The target is a helix-turn-helix domain-containing protein from Priestia, and the sequence used here may be just one domain of it. The site is a hydrophobic patch between helices, bordered by loops and several charged side chains.

Target sequence: MPRPSNKRSKLGRFLEKHGYNRKQLGDMANLNRSTVTRLYNDSSYMPSGSTISKVMKALRKLDPSLKAEDFFDV

The binder is a nanobody (VHH), starting from: QLQLVESGGGLVQAGGSLRLSCTASGFIAAMGWFRQGPGKEREFVASIYILRESKYYADSVKGRFTISRDNAKNTLYLQMNSLKSEDTAVYYCATQTEYRGRLERVETVNYWGKGTRVTVSS

A model of the two together, with the target as the first chain:
């Protein structure tokens, strides 16, 4: 089991800068708490394509111009 | 349900300034201000998109009004300078929860505040 880096991810920093919390993302992306926590707080986390797709669908409701490349190494 | 808490309205002389504020939190894409003057329809004043930080203004207020947001406090501001009698209106905070085009028309608003009255006297 990989250890969390305890480094805020690019996605986590971006959302927190704009006042969005983990619960809001989890609810909107239909992701469980542990996955959302990793997305925010583990800069080494490499999520599945399915997880990336769910996150980007939620984010594009806020800004349709956002791309996965803005937050993930794809 | 989103809660919108507005403040800052009042009576001011022409040429004066006021600052309106509105607190709203949630998974929202945009916030903005609309106003309704006596005998008029509710009209767009200004909006801001939270993630893009892009700002839009009605032509009638451009250069005089400035919209801004404090993300940590979830608070929207409207700085109104060089006020004119034509700016007299009830000012409404508005939110758009999902991008549906620019927040510039009443039909694109999801939640409204109660409004705060601004009266500009000569």

None of these binders has been made or assayed, so every structure and outcome is a computed prediction. Numbering is sequential along each chain, not an antibody scheme.

At the start, binder Phe27 lies against target Tyr20, Gln24, Leu25, Met28, Ala58 and Leu62. Binder Ile50 and Leu51 cover target His18 and Tyr20, binder Arg52 forms a salt bridge with target Asp63, and binder Glu98 and Tyr99 meet target Lys61. Each new design is built on, and compared with, the best binder so far: the working design.

What does Phe27→His/Ile50→Trp/Thr97→Tyr do?

Result: It is far inferior by the score. No reliable pose emerges, so contacts cannot explain the loss. A more polar ring at 27 or crowding at 50 could be responsible.

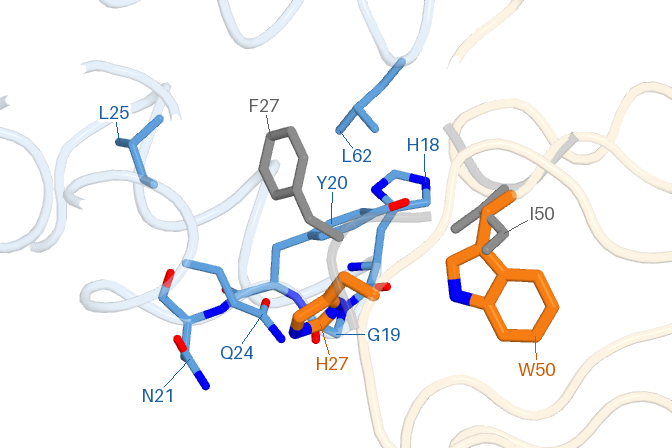
Phe27→His/Ile50→Trp overlaid on the earlier pose near target His18, Tyr20 and Leu62, with old side chains gray, new ones orange and target residues blue. The close-ups each come from a single predicted structure, whose polar contacts are dashed; the description keeps to bonds found in a majority of the models.

How does Tyr99→Trp/Thr108→Asp fare?

Result: Superior by the score, it becomes the working design. Trp99 keeps the backbone hydrogen bond to target Lys61, while Asp108 makes no lasting contact. Binder Tyr49 and Asn74 gain hydrogen bonds to the target backbone at Leu62 and Gly19, and binder Leu51 and Glu53 lose theirs to target His18. Neither substitution can be credited alone.

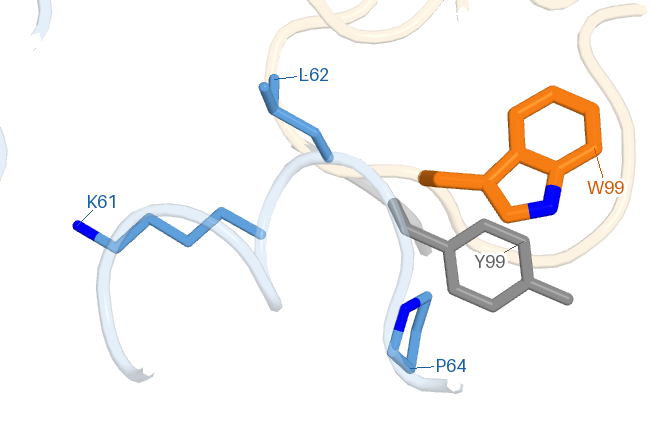
Tyr99→Trp beside target Lys61, Leu62 and Pro64.

What about Ile50→Leu?

Result: This design is inferior. Isoleucine rests against target Tyr20, whereas leucine only grazes it, and binder Asn74 loses its bond to target Gly19. Where the side chain branches seems to matter.

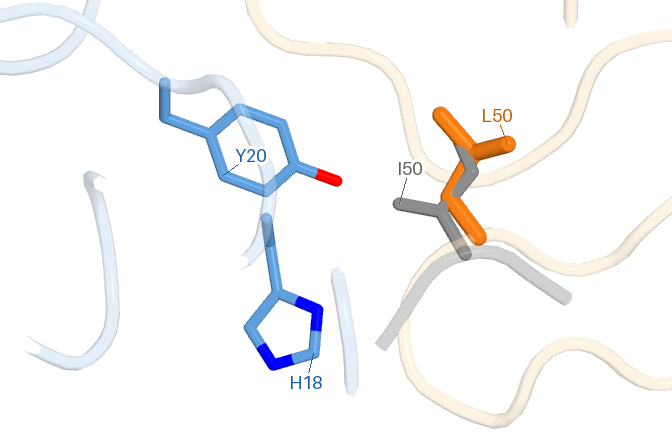
Ile50→Leu with target His18 and Tyr20.

What happens with Phe27→Trp?

Result: The design is far superior by the score, and Trp27 is carried forward. It keeps phenylalanine's contacts, also reaches target Leu59 and Lys61, and hydrogen-bonds to the backbone of target Ala58. The larger indole probably fills the hydrophobic patch better, and its NH is a donor that phenylalanine lacks.

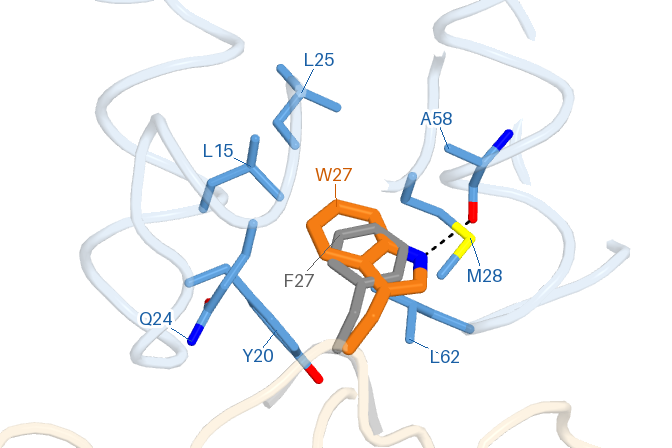
Phe27→Trp among target Tyr20, Leu25, Met28, Ala58 and Leu62.

How does Trp27→Ser/Glu98→Arg/Trp99→Tyr compare?

Result: It is far inferior. Of the whole patch, Ser27 touches only target Met28. Arg98 replaces a salt bridge to target Lys61 with a nearby like charge. Both changes plausibly hurt, while Tyr99 preserves the contacts at its position.

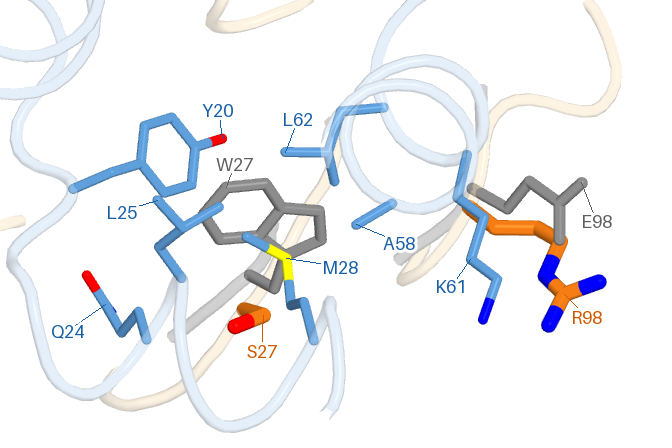
Trp27→Ser/Glu98→Arg near target Tyr20, Met28 and Lys61.

And Trp27→Phe/Glu98→Val/Trp99→Tyr?

Result: By the score, this is also far inferior. Phe27 gives up the bond to target Ala58, undoing the earlier gain. Val98 still touches target Lys61 but cannot pair with its charge, and binder Tyr49 loses its bond to target Leu62.

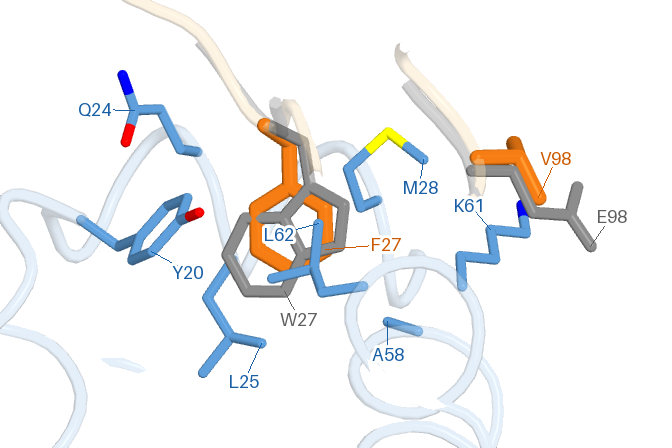
Trp27→Phe/Glu98→Val near target Ala58, Lys61 and Leu62.

What comes of Thr97→Leu?

Result: The score is essentially level, so Thr97 stays. Both side chains merely brush the target, which may be why the swap matters little. Binder Ser25 gains a hydrogen bond to target Gln24, while binder Trp27 loses contact with target Lys61.

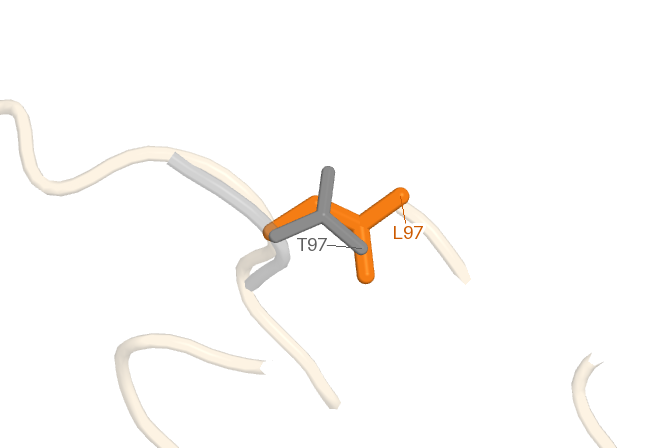
Thr97→Leu, with no target residue close enough to draw.

Where does Gly26→Gln/Ile28→Lys/Tyr49→Arg land?

Result: It is inferior to the working design. Gln26 hardly meets the target, and Lys28 keeps the backbone bond to target Tyr20. Arg49 trades a hydrogen bond to target Leu62 for a salt bridge with target Asp63. That pairing apparently fails to offset the other changes, including lost packing against target Lys61 and Pro64.

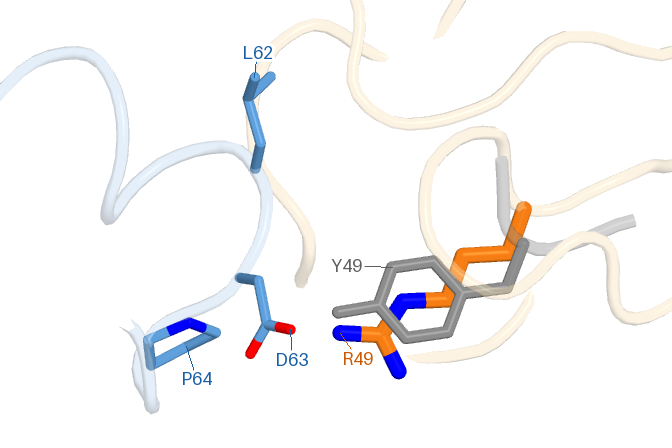
Tyr49→Arg beside target Leu62, Asp63 and Pro64.

What is the effect of Ile28→Gln/Trp99→Thr?

Result: The pair is far inferior by the score. Both positions keep their backbone bonds, and Thr99 gains a bond to target Leu62 as binder Tyr49 loses one. Binder Trp27 slips off target Lys61, but these modest shifts do not explain so large a drop.

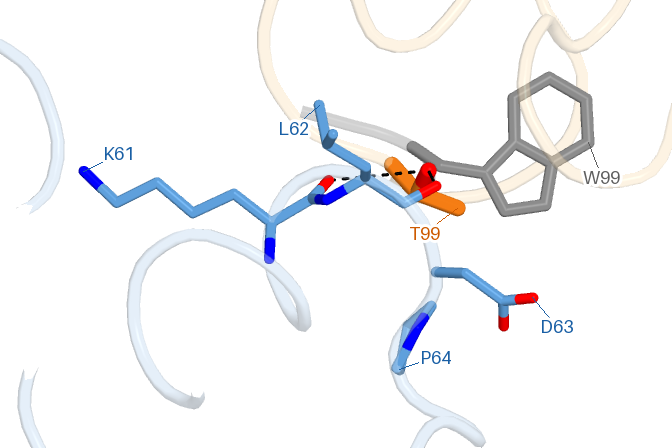
Trp99→Thr alongside target Lys61 through Pro64.

How about Ile28→Leu/Tyr49→Phe/Leu51→Glu?

Result: It proves far inferior, with no dependable pose. Leu51 sits against target Phe14, His18 and Leu62, a largely nonpolar setting where a carboxylate is probably costly. Phe49 also lacks the hydroxyl for bonding to target Leu62.

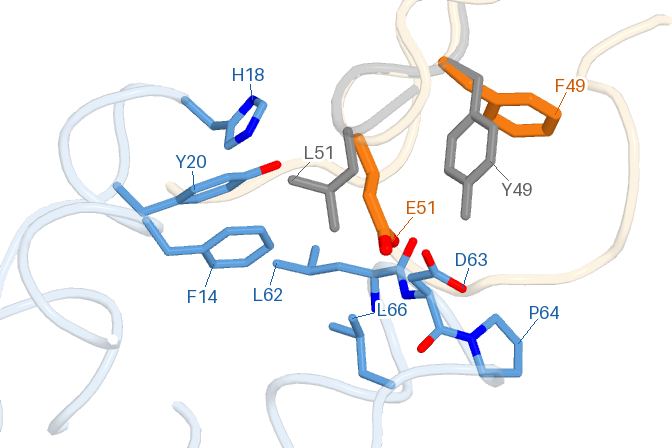
Leu51→Glu/Tyr49→Phe overlaid on the earlier pose near target Phe14, His18 and Leu62.

What does Leu51→Val/Glu98→Pro/Trp99→Tyr do?

Result: This combination is superior by the score, and all three substitutions join the working design. Val51 keeps target Phe14 and touches Asp63 in place of His18 and Leu62. Pro98 rests on target Lys61 without the salt bridge, and Tyr99 retains tryptophan's contacts. New hydrogen bonds link binder Ser25 to target Gln24 and the backbone of binder Ile50 to target His18. The smaller valine may let its loop settle, and proline may stiffen its own, but neither effect is isolated.

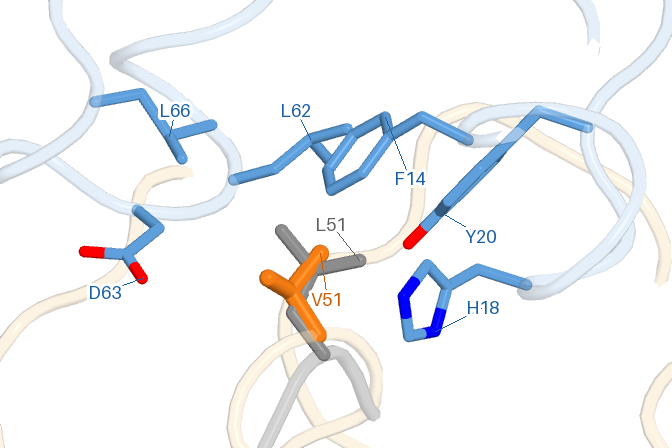
Leu51→Val among target Phe14, His18, Leu62 and Asp63.

How does Trp27→Tyr/Ile50→Leu/Thr97→Val fare?

Result: It is far inferior, and the binder cannot be placed with confidence. Tyrosine probably cannot reproduce the indole's fit and bond to target Ala58, and Leu50 is already unfavorable on its own.

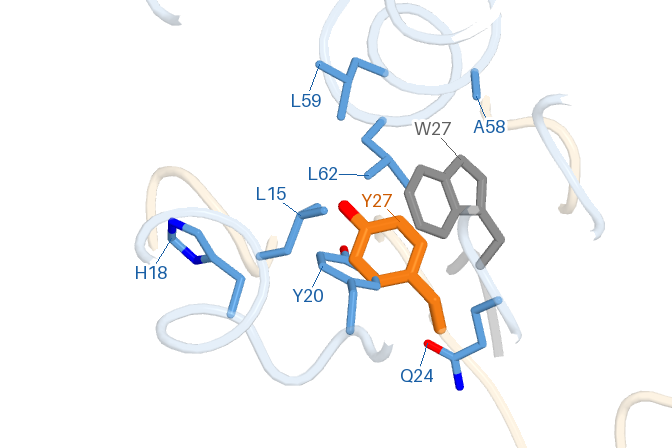
Trp27→Tyr overlaid on the earlier pose near target Leu15, Tyr20 and Ala58.

What happens with Gly26→Glu/Ile28→Asp/Ile50→Ala?

Result: The score marks it far inferior. Without a trustworthy pose, the cause is uncertain. Alanine would remove much of the side chain that meets target Tyr20, and two acids now flank binder Trp27.

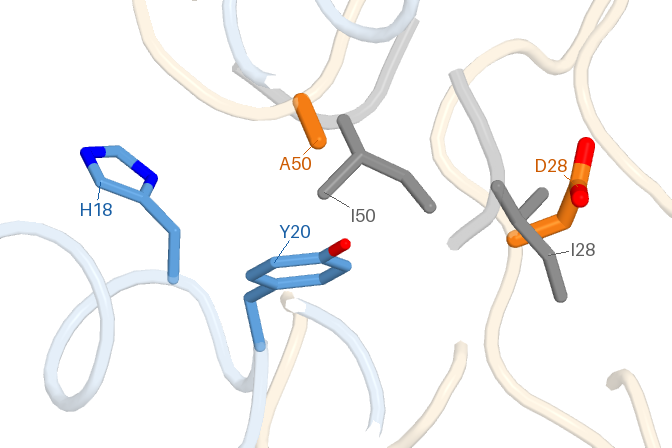
Ile50→Ala/Ile28→Asp with target His18 and Tyr20.

And Trp27→Ile/Tyr99→Gln?

Result: This design is far inferior too, and yields no convincing pose. It removes one aromatic side chain from the hydrophobic patch and another from beside target Pro64, so lost packing is a reasonable guess.

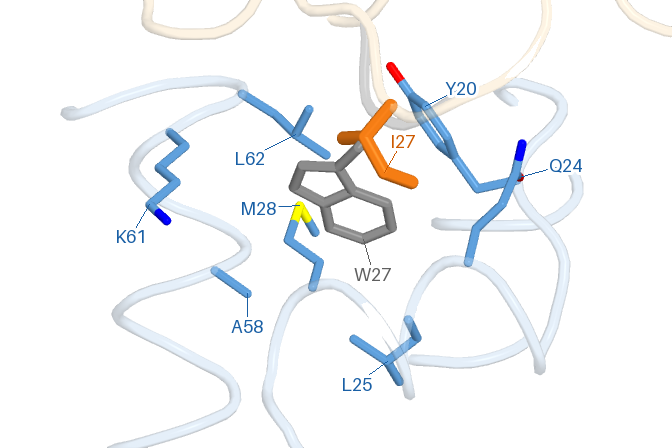
Trp27→Ile among target Tyr20, Met28, Ala58 and Leu62.

Where does Ile50→Leu/Arg52→Tyr/Pro98→Arg land?

Result: It is far inferior by the score. Leu50 keeps its backbone bond but leaves target Tyr20. Tyr52 meets target Asp63 with a hydrogen bond instead of a salt bridge, and Arg98 puts positive charge beside target Lys61. All three may contribute.

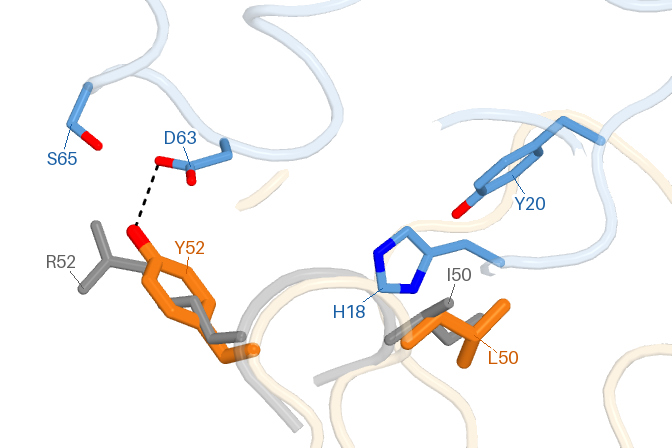
Arg52→Tyr/Ile50→Leu near target His18, Tyr20, Asp63 and Ser65.

What about Arg52→Trp?

Result: The substitution is inferior. Tryptophan lies against target Asp63 but loses the salt bridge, suggesting that charge is worth more here than bulk.

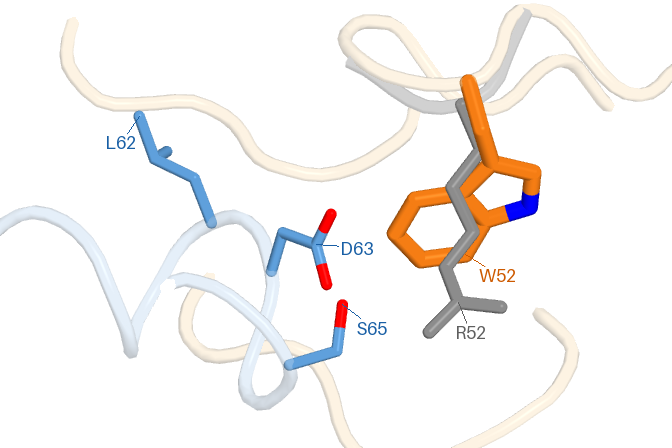
Arg52→Trp beside target Leu62, Asp63 and Ser65.

What comes of Trp27→Leu?

Result: By the score, it is far inferior. Leucine keeps target Tyr20, Gln24, Met28 and Leu62, but loses target Leu15, Leu25, Ala58 and Leu59, along with the backbone hydrogen bond. Being hydrophobic is apparently not enough.

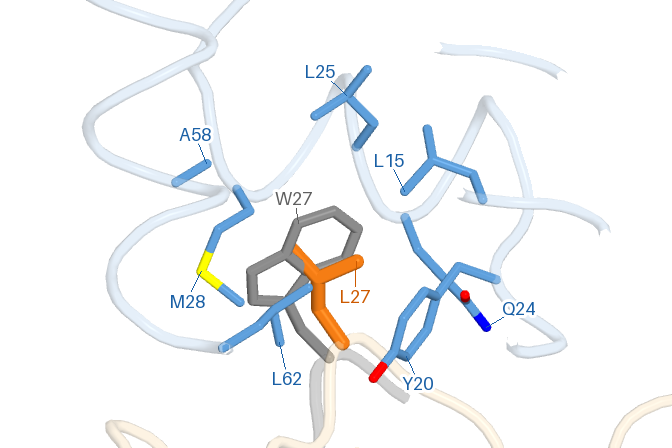
Trp27→Leu among target Leu15, Tyr20, Leu25, Ala58 and Leu62.

The best design overall is the one produced by Leu51→Val/Glu98→Pro/Trp99→Tyr. It differs from the start by Phe27→Trp/Leu51→Val/Glu98→Pro/Thr108→Asp, is far superior to it by the score, and has a confidently predicted interface.

Final sequence: QLQLVESGGGLVQAGGSLRLSCTASGWIAAMGWFRQGPGKEREFVASIYIVRESKYYADSVKGRFTISRDNAKNTLYLQMNSLKSEDTAVYYCATQTPYRGRLERVEDVNYWGKGTRVTVSS

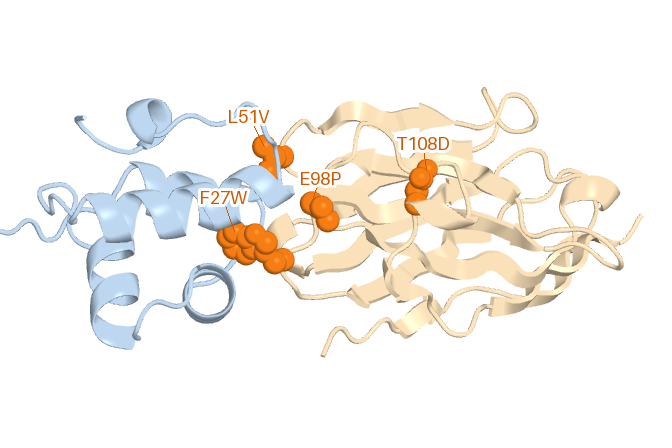
The final complex, with the target pale blue, the binder pale orange and side chains that differ from the start as orange spheres.

Above all, the predictions favor tryptophan at binder position 27, filling the patch between the helices and bonding to the backbone of target Ala58. They also favor isoleucine at 50 against target Tyr20 and arginine at 52 opposite target Asp63. With less certainty, since these changed only in combination, they favor a small hydrophobic residue at 51, proline at 98 and an aromatic at 99. Backbone bonds from binder positions 28, 50 and 99 to target Tyr20, His18 and Lys61 support this core. The changes to avoid are a smaller side chain at 27, leucine at 50, loss of the charge at 52 and, more tentatively, an acid at 51 or a positive charge at 98.